# Holding a Loop-Rich Face: A Two-Helix Binder on a KaiB-Domain Protein

The target is a KaiB domain-containing protein from Chitinophagaceae, and the sequence shown may be one domain of a longer chain. KaiB itself is best known as a component of the cyanobacterial circadian clock.

Target sequence: MSPLRFHIYIAGTGRQGRQFAALFEEACGAALPAGSFRIEIIDILREPARAEEYRVLATPTISRVSPAPERRTIGRISAEGAAAALQFLTDDLPNY

The binder is a small helical protein of 91 residues.

Starting design: SSIKDIIKKLLKILDEMAKDDDDDDDVIDYKVNIDLLAKYLFPKDDGSINVTPEVIENLQVFLENVEEFGDSEKFQKFAEALQELIKEASS

A model of the two together, with the target as the first chain:
Amino acid sequence: MSPLRFHIYIAGTGRQGRQFAALFEEACGAALPAGSFRIEIIDILREPARAEEYRVLATPTISRVSPAPERRTIGRISAEGAAAALQFLTDDLPNY
Amino acid sequence: SSIKDIIKKLLKILDEMAKDDDDDDDVIDYKVNIDLLAKYLFPKDDGSINVTPEVIENLQVFLENVEEFGDSEKFQKFAEALQELIKEASS
Repeated sequence: MSPLRFHIYIAGTGRQGRQFAALFEEACGAALPAGSFRIEIIDILREPARAEEYRVLATPTISRVSPAPERRTIGRISAEGAAAALQFLTDDLPNY
Repeated sequence: SSIKDIIKKLLKILDEMAKDDDDDDDVIDYKVNIDLLAKYLFPKDDGSINVTPEVIENLQVFLENVEEFGDSEKFQKFAEALQELIKEASS
């Protein structure tokens, strides 16, 4: 099966983006089999055209870009927030 | 509008903080978030305001991140102005 594909949108090198990305990766590792997910970090300050293309409204934002349809939520920076985001991003999938 | 005035206040607070600590990348992140919010709230130059339940929810999470993750004493004025914005946008 193809892995789940996530995008995390951040603004620069601030601690908030890095911390949420680490917490979300930990949540995925705890809940999902190895190799079943990929996380890409997109810095909208370095790629502003992508921020417009992806309609980013806030940072950090976490999106499941695959499988379709896309879902996204604001990243609450805590272990509980990362776990809740993962649950929201997977509770519509029949095999998870 | 008073929402526009509060947004100007938020940006002014962040600008003053940037002068005092030019290595604080969290200030930059917050400024990007306020800029994104302003674009969403004021998509036209006619004074109309686009306030939706989604933007209120986003603001509440943003405030939570500032209060829980950020340096709460350093960002106290910013967090208070954010609370002011949420209250005004929710009314």

The site poses a mixed chemical problem. Much of it is loop, where glycines and a proline offer little side chain to grip and the exposed backbone asks for hydrogen-bonding partners. Beside these loops lie greasy residues, Leu45, Leu57 and Ile74, which favor nonpolar company, and two arginines, Arg15 and Arg76, which favor negative charge. A binder must satisfy all three demands with side chains projecting from two helices, helix 2 and helix 3. No laboratory test stands behind what follows: the structures and the effects on binding alike are computed by a structure prediction model.

## The outer ends of the two helices

Trial 1 makes the change Phe69Asp, and the variant is predicted to underperform the starting design, plainly though not drastically. Phe69 sits on the binder's helix 3, where its aromatic ring lies against target residues Arg15, Gln16, Gln19 and Ile77. Asp69 keeps only a hydrogen bond to Gln16. A likely reason is size: a short acidic side chain cannot cover the surface that a phenylalanine covers. The change is not carried forward.

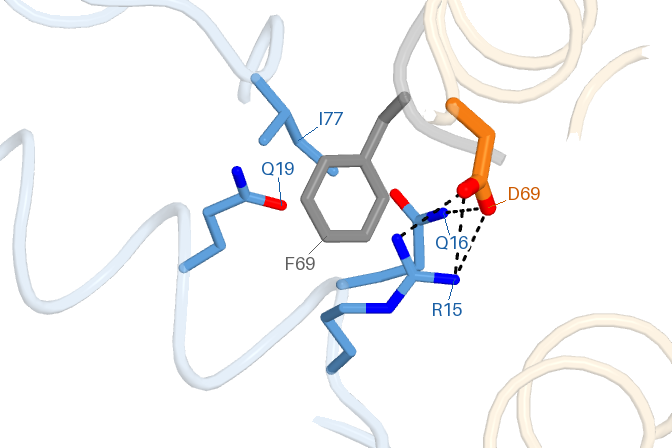
Close-up of Phe69Asp, with the old side chain in gray, the new one in orange and target residues Arg15, Gln16, Gln19 and Ile77 in blue. In every panel, a dashed line is a polar contact in that particular model; the text counts only contacts that most of the models share.

In trial 2, binding to the target under Asp25Tyr is predicted to be impaired, again by a plain margin. Asp25 lies near the start of helix 2, against Thr13 and Gly14 of a target loop. Tyr25 still rests on Gly14 but no longer on Thr13. The larger aromatic ring probably suits this small-residue corner less well than a compact side chain does. The starting design remains the best design so far.

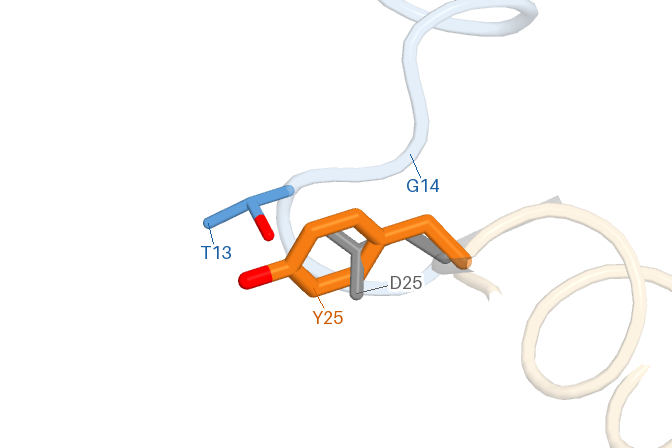
Close-up of Asp25Tyr beside target residues Thr13 and Gly14.

## The middle of helix 2 and its facing helix

Trial 3 joins two changes on helix 2. Relative to the best design so far, Tyr30Glu + Leu36Ser is predicted to weaken the association with the target, and by a large margin. Before the change, Tyr30 lies on Gln16, while Leu36 covers Leu57 and Ala58. Afterwards the model cannot settle on a reliable placement for the binder, so no new contacts can be read. Serine is small and polar, which may suit the greasy Leu57 region poorly, but the pair cannot show how much either change contributes. Both are dropped.

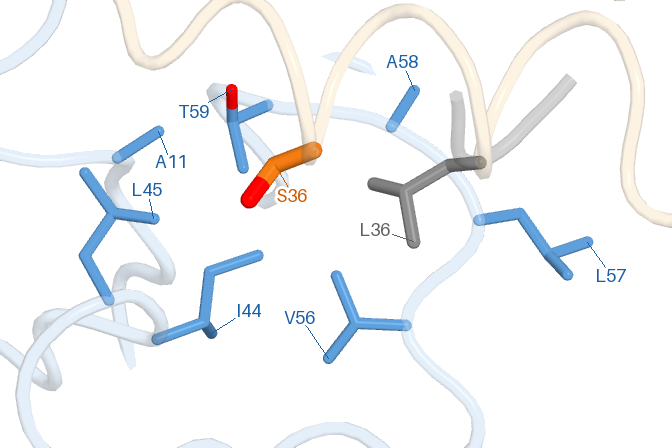
Close-up of Leu36Ser near target residues Leu57 and Ala58, with the variant laid onto the earlier design's pose.

The thing to know about trial 4, Val61Pro, is that it is predicted to weaken the interaction with the target severely. Val61 sits within helix 3 and touches the target's Ile74 and Arg76. With Pro61, the predicted complex again has no dependable arrangement. Proline is a poor fit for the interior of a helix, so the likely damage is to the helix that presents the neighboring contacts, not only to one side chain. Val61 stays.

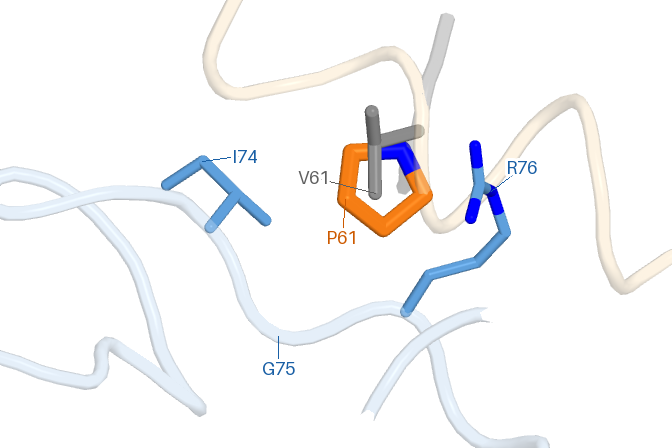
Close-up of Val61Pro near target residues Ile74, Gly75 and Arg76, with the variant laid onto the earlier design's pose.

Trial 5 tests Leu36Asn + Glu64Gln, and the double variant is predicted to underperform the best design so far by a wide margin. Leu36 starts out against Leu57 and Ala58; Asn36 makes only faint contact with Ile44, Val56 and Leu57. On helix 3, Glu64 begins with a salt bridge to Arg76, while the neutral Gln64 merely grazes that arginine. New contacts from Tyr40 to Arg55 and from Asn58 to Leu57 do not offset this in the prediction. A greasy contact and a charge pairing fade together, so the blame cannot be divided. Neither change is kept.

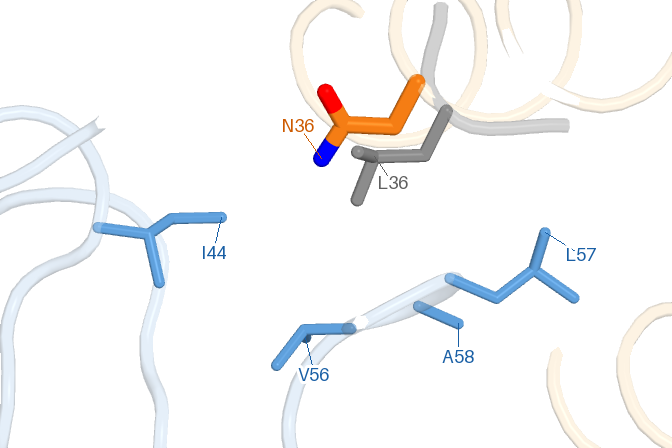
Close-up of Leu36Asn with target residues Ile44, Val56, Leu57 and Ala58.

In trial 6, binding to the target under Tyr30Asp is predicted to be strongly impaired. This change stands alone, so the effect belongs to position 30. Tyr30 rests on Gln16 from helix 2, whereas Asp30 hardly meets it, and a new contact between Leu36 and Val56 does not compensate. One plausible reason is charge: Asp30 adds another negative group to a stretch of helix 2 already rich in aspartates, without gaining a positive partner on the target. Tyr30 remains in the best design so far.

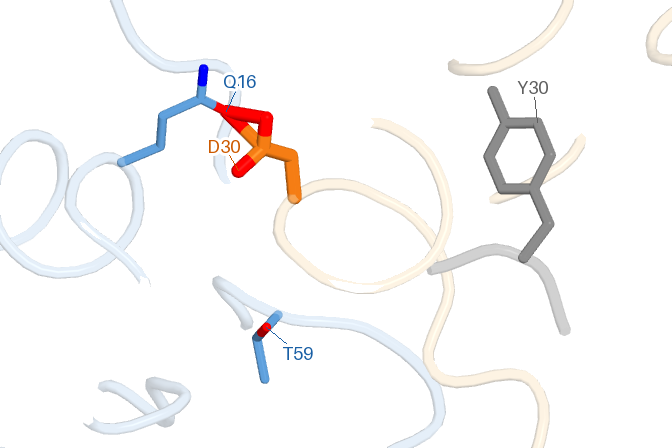
Close-up of Tyr30Asp with target residues Gln16 and Thr59, the old binder laid onto the new pose.

## Near Leu45, Arg76 and the Gly75 backbone

Trial 7 turns to the edge of the contact area. Relative to the best design so far, Ile28Glu is predicted to weaken the association with the target, to a plain degree. Ile28, on helix 2, has only a slight contact with Leu45, and Glu28 has no steady one. A charged group is an unlikely neighbor for a leucine, which may account for the result even though little contact was there to lose. The isoleucine is retained.

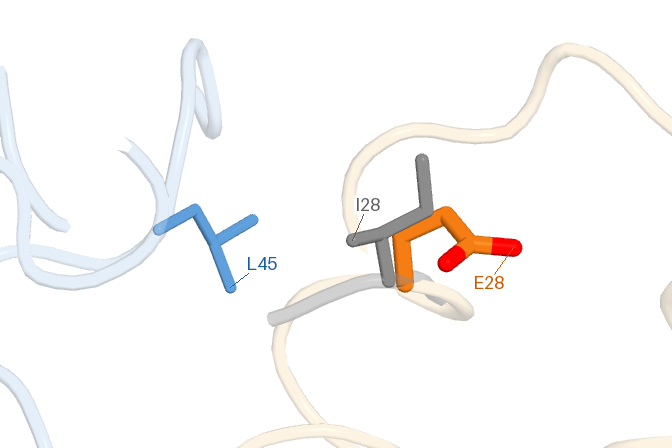
Close-up of Ile28Glu beside target residue Leu45.

The thing to know about trial 8, Asp26Glu + Val61Glu, is that it is predicted to weaken the interaction with the target by a large margin. On helix 2, Asp26 forms a salt bridge with Arg15, and Glu26 keeps it while also touching Gln16. On helix 3, Val61 lies against Ile74 and Arg76; Glu61 holds both contacts and adds a salt bridge to Arg76, as does Glu68 nearby. The listed contacts therefore look richer, not poorer, and they do not explain the decline. The lesson is one of caution: added salt bridges need not mean stronger predicted binding. Both changes are set aside.

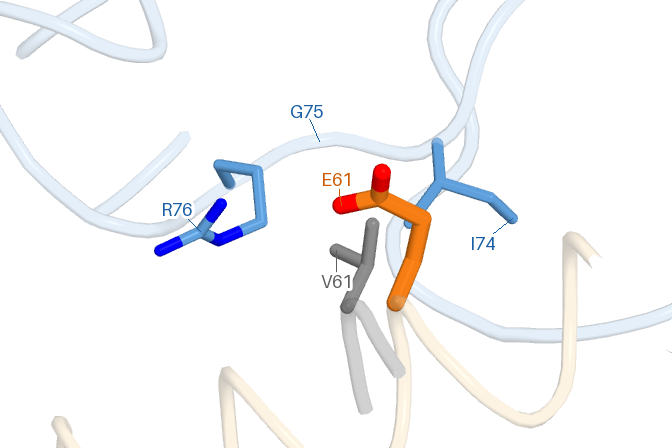
Close-up of Val61Glu with target residues Ile74, Gly75 and Arg76.

In trial 9 the single change is Asn65Leu, and it is predicted to underperform the best design so far by a wide margin. Asn65, on helix 3, uses its side chain to hydrogen-bond to the backbone of Gly75 and Ile77, and it also lies against Ile77. Leu65 touches Arg76 instead, and Asn58 loses Ile74. Asp25 gains contact with Arg15, while Asp29 reaches Gly14 and the backbone of Arg15, yet the prediction still falls. Leucine's side chain cannot hydrogen-bond, so the exposed target backbone probably goes unsatisfied. Asn65 stays in place.

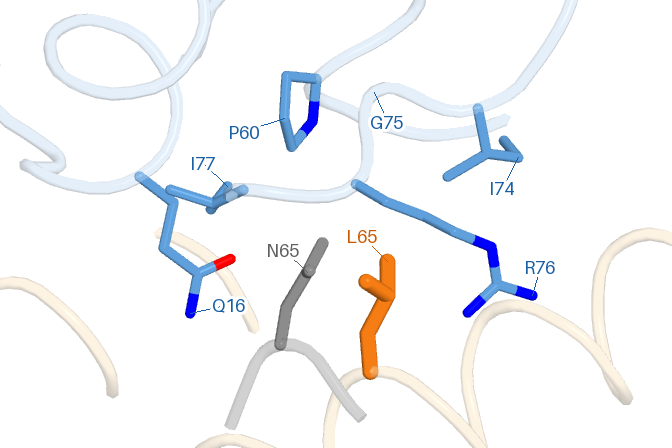
Close-up of Asn65Leu with target residues Gln16, Pro60, Ile74, Gly75, Arg76 and Ile77.

## The Gly14 to Gly17 loop and the Gly75 side

In trial 10, binding to the target under Asp29Glu is predicted to be improved. Asp29 sits on helix 2 and hydrogen-bonds to Thr59. Glu29 gives up that bond, lies against Gly14 and Gln16, and hydrogen-bonds through its side chain to the backbone of Gln16 and Gly17. The charge is unchanged, so the extra length of glutamate is the likely advantage, letting it reach a loop whose glycines offer mainly backbone. Glu29 is carried forward, and this variant becomes the best design so far.

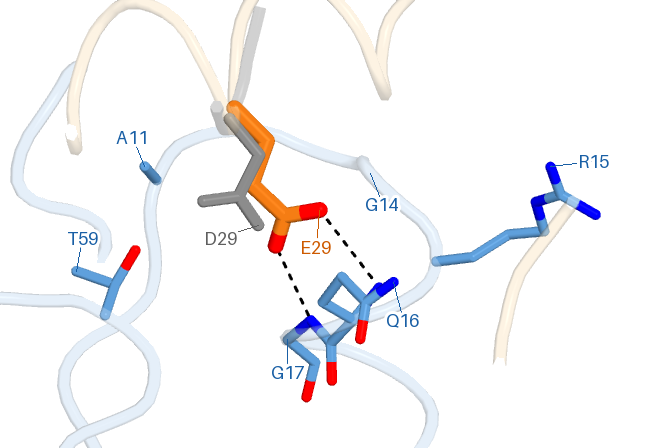
Close-up of Asp29Glu with target residues Ala11, Gly14, Arg15, Gln16, Gly17 and Thr59.

Trial 11 builds on Glu29. Relative to the best design so far, Ile28Ser + Asn65Leu is predicted to weaken the association with the target, with a large drop. Ile28 again has only a light touch on Leu45, while Asn65 holds the backbone of Gly75 and Ile77. The double variant yields no trustworthy placement, so its contacts cannot be compared. Losing the asparagine's hydrogen bonds is a reasonable suspicion, since Asn65Leu alone also fares badly in the earlier background, but the part played by Ser28 remains unknown. Neither change is adopted.

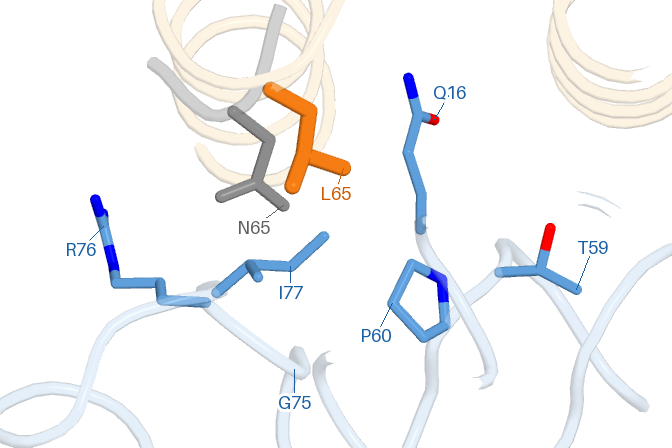
Close-up of Asn65Leu in the variant that also carries Ile28Ser, with target residues Gln16, Thr59, Pro60, Gly75, Arg76 and Ile77.

The thing to know about trial 12, Glu29Val + Tyr30Asn, is that it is predicted to weaken the interaction with the target greatly. Glu29 holds the backbone of Gln16 and Gly17, and in this background Tyr30 both covers Gln16 and hydrogen-bonds to it. Val29 only skims Ala11, Gly14, Gln16 and Thr59, and Asn30 scarcely meets Gln16. Nearby, Asp25 trades Thr13 for Gly14, Asp26 no longer lies against Arg15, and Asn33 gains Ala58. Valine cannot replace glutamate's hydrogen bonds, a likely part of the loss, although the pairing leaves each share uncertain. Glu29 and Tyr30 are kept.

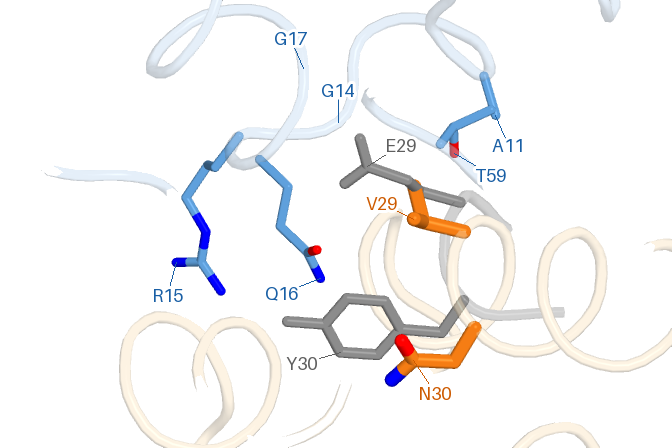
Close-up of Glu29Val + Tyr30Asn with target residues Ala11, Gly14, Arg15, Gln16, Gly17 and Thr59.

## Helix 2 and its surroundings

Trial 13 tests Asp25Ala + Ile28Leu, and the variant is predicted to match the best design so far. Asp25 now hydrogen-bonds to Thr13 as well as lying against it; Ala25 keeps the contact but not the bond. Ile28 has its usual slight contact with Leu45, and Leu28 has none that is steady. The combined result suggests that a small residue at 25 and a greasy one at 28 can be accommodated, though opposing effects could be hidden in the pair. Without a gain, the changes are not carried forward.

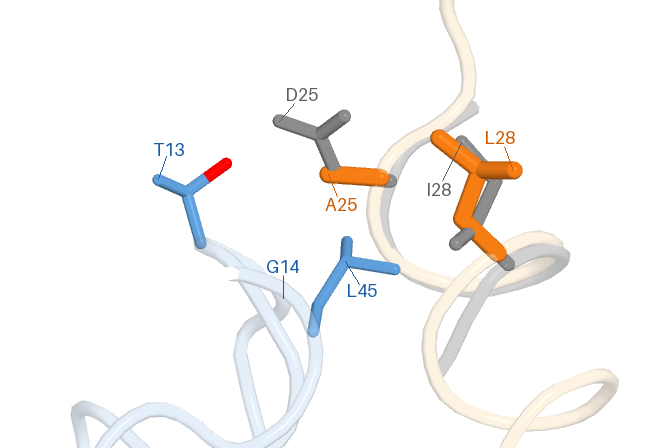
Close-up of Asp25Ala + Ile28Leu with target residues Thr13, Gly14 and Leu45.

In trial 14, binding to the target under Ile13Leu + Asp35Glu is predicted to be preserved. Position 13 lies on helix 1 and position 35 on helix 2, and neither has a steady target contact before or after. Each swap also conserves character, greasy for greasy and acid for acid, which fits the quiet outcome. The only shift is between neighbors: Asn65 gains Gln16 as Phe69 loses it. The best design so far is unchanged.

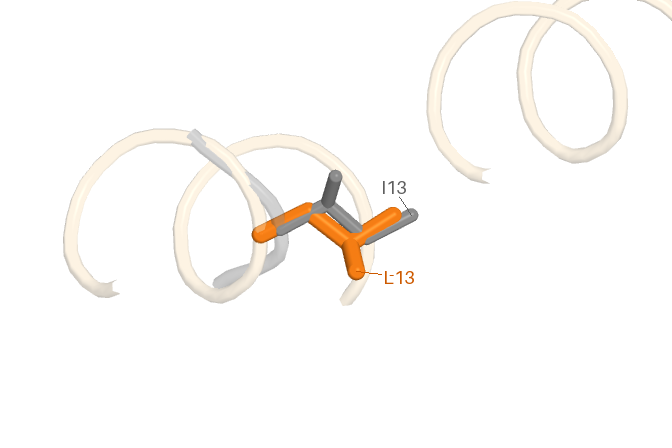
Close-up of Ile13Leu, where no target residue is near enough to be drawn.

Trial 15 moves to the loop just before helix 2. Relative to the best design so far, Asp24Pro is predicted not to alter the association with the target. Neither Asp24 nor Pro24 makes a steady contact with it. Proline is generally easier to place in a loop than inside a helix, a reasonable contrast with Val61Pro. Asp24 stays.

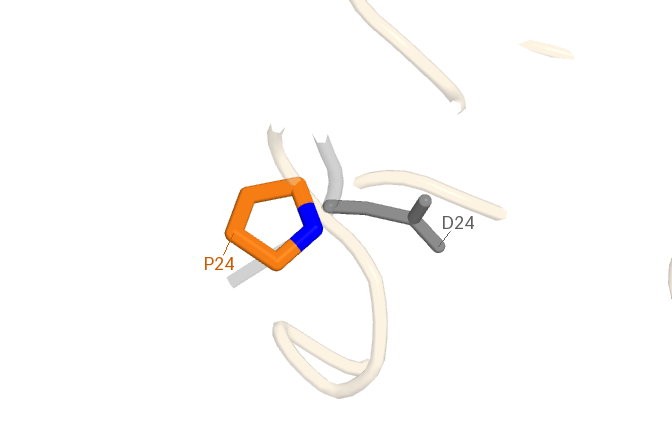
Close-up of Asp24Pro, where no target residue is near enough to be drawn.

The thing to know about trial 16, Val32Ala, is that it is predicted to leave the interaction with the target essentially alone. Val32 faces Ala11, Ile44 and Leu45 from helix 2. Ala32 has only weak contact with Ala11 and Leu45, while Glu54 on helix 3 newly meets Leu57. That new contact may offset the thinner one, and in any case the full bulk of valine does not appear essential here. Val32 is retained.

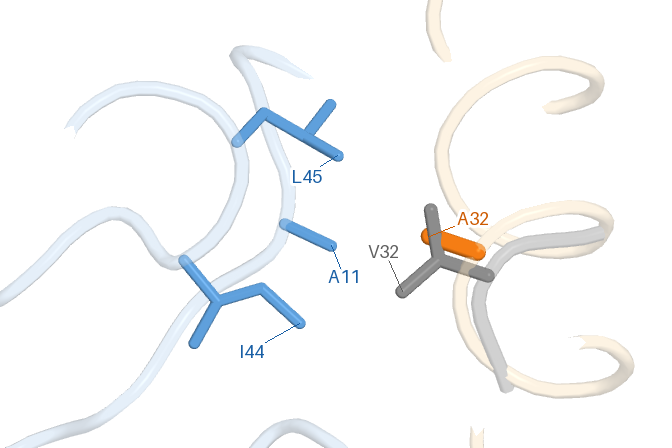
Close-up of Val32Ala with target residues Ala11, Ile44 and Leu45.

## Across both helices

Trial 17 combines Tyr30Asn + Asn58Ala, and the variant is predicted to outperform the best design so far. Tyr30, on helix 2, covers Gln16 and hydrogen-bonds to it; Asn30 retains the bond without the broad contact. Asn58, on helix 3, lies against Ile74, and so does Ala58. Asn33 also gains Ala58 of the target, and Asn65 takes over contact with Gln16 from Phe69. Alanine is less polar than asparagine and may sit more comfortably beside isoleucine, but the trial does not separate the two changes. Both are carried forward, giving a new best design so far.

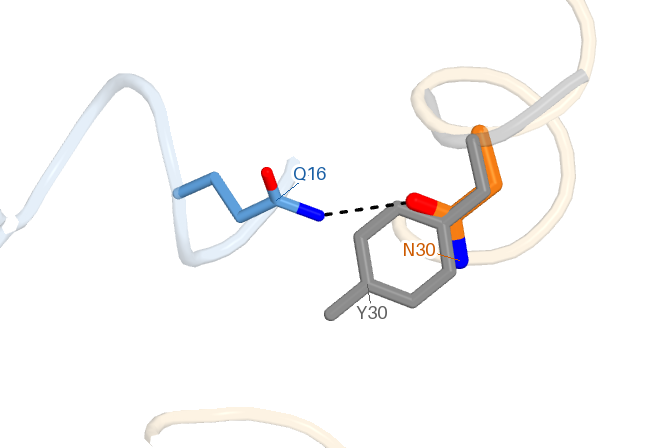
Close-up of Tyr30Asn with target residue Gln16.

In trial 18, binding to the target under Lys19Glu + Phe62His is predicted to be impaired, to a plain degree. Lys19, on helix 1, has no steady target contact, and neither does Glu19. Phe62, on helix 3, only brushes Gln16, and His62 does the same. The contacts do not explain the decline, nor can it be assigned to one change. Lys19 and Phe62 remain.

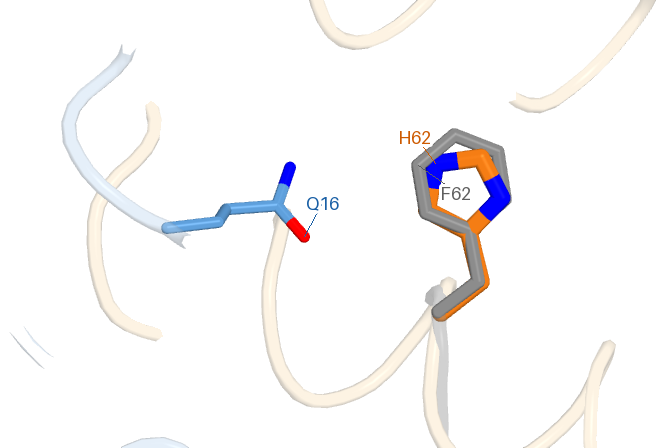
Close-up of Phe62His with target residue Gln16.

Trial 19 shortens an acid on helix 3. Relative to the best design so far, Glu54Asp is predicted to weaken the association with the target, by a large margin. Glu54 lies against Leu57, while Asp54 barely reaches it. New contacts from Phe69 to Arg15 and Gln16 do not rescue the prediction. Since the charge is the same, the shorter side chain is the likeliest cause. Glu54 stays.

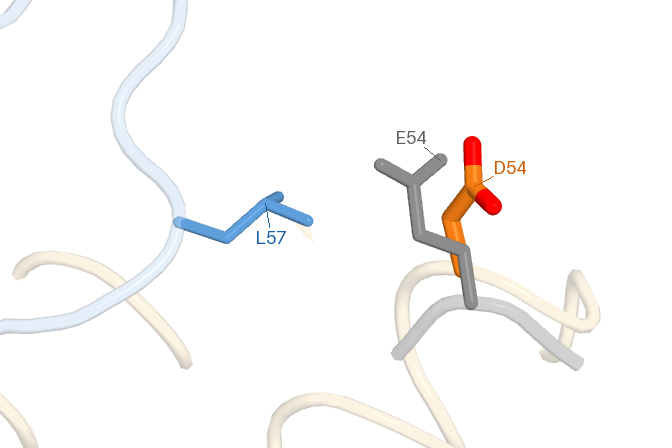
Close-up of Glu54Asp with target residue Leu57.

The overall best is therefore the variant from trial 17, which carries Asp29Glu, Tyr30Asn and Asn58Ala. It is predicted to bind far better than the starting design, with a confidently modelled interface; whether it binds in reality is unknown.

Final design: SSIKDIIKKLLKILDEMAKDDDDDDDVIENKVNIDLLAKYLFPKDDGSINVTPEVIEALQVFLENVEEFGDSEKFQKFAEALQELIKEASS

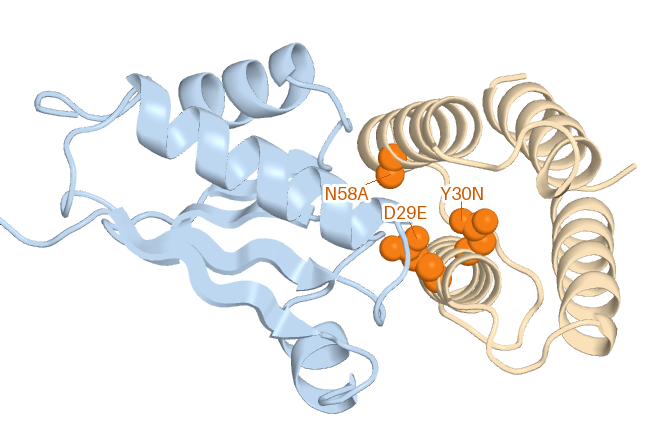
The whole final complex, with the target in pale blue, the binder in pale orange and the side chains that differ from the start as orange spheres.

## What this target wants from a binder

The predictions favor a binder that treats the loops and the greasy patches differently. Toward the Gly14 to Gly17 loop, position 29 favors a long acid: glutamate improves on aspartate, and valine fares badly, albeit alongside another change. Position 30 tolerates asparagine in the final combination but not aspartate in the starting one, so a neutral hydrogen-bonding side chain is the safer choice. Position 25 favors something compact over tyrosine.

On helix 3, Asn65 is the clearest requirement, because its side chain answers the backbone of Gly75 and Ile77, and leucine does not. Phe69 supplies broad contact that aspartate cannot, and Glu54 needs its full length near Leu57. At position 61 valine is the safe choice: proline is strongly disfavored, and glutamate does poorly in a pair. Alanine at 58 is compatible with Ile74.

Leu36 probably matters for the Leu57 and Ala58 patch, and Glu64 and Asp26 offer acids to Arg76 and Arg15, but no trial isolates any of them. Position 28 favors a greasy residue over glutamate, while position 32 accepts a smaller one. Above all, the predictions advise against placing proline within a contacting helix, putting charge against greasy residues, or counting added salt bridges as sure gains.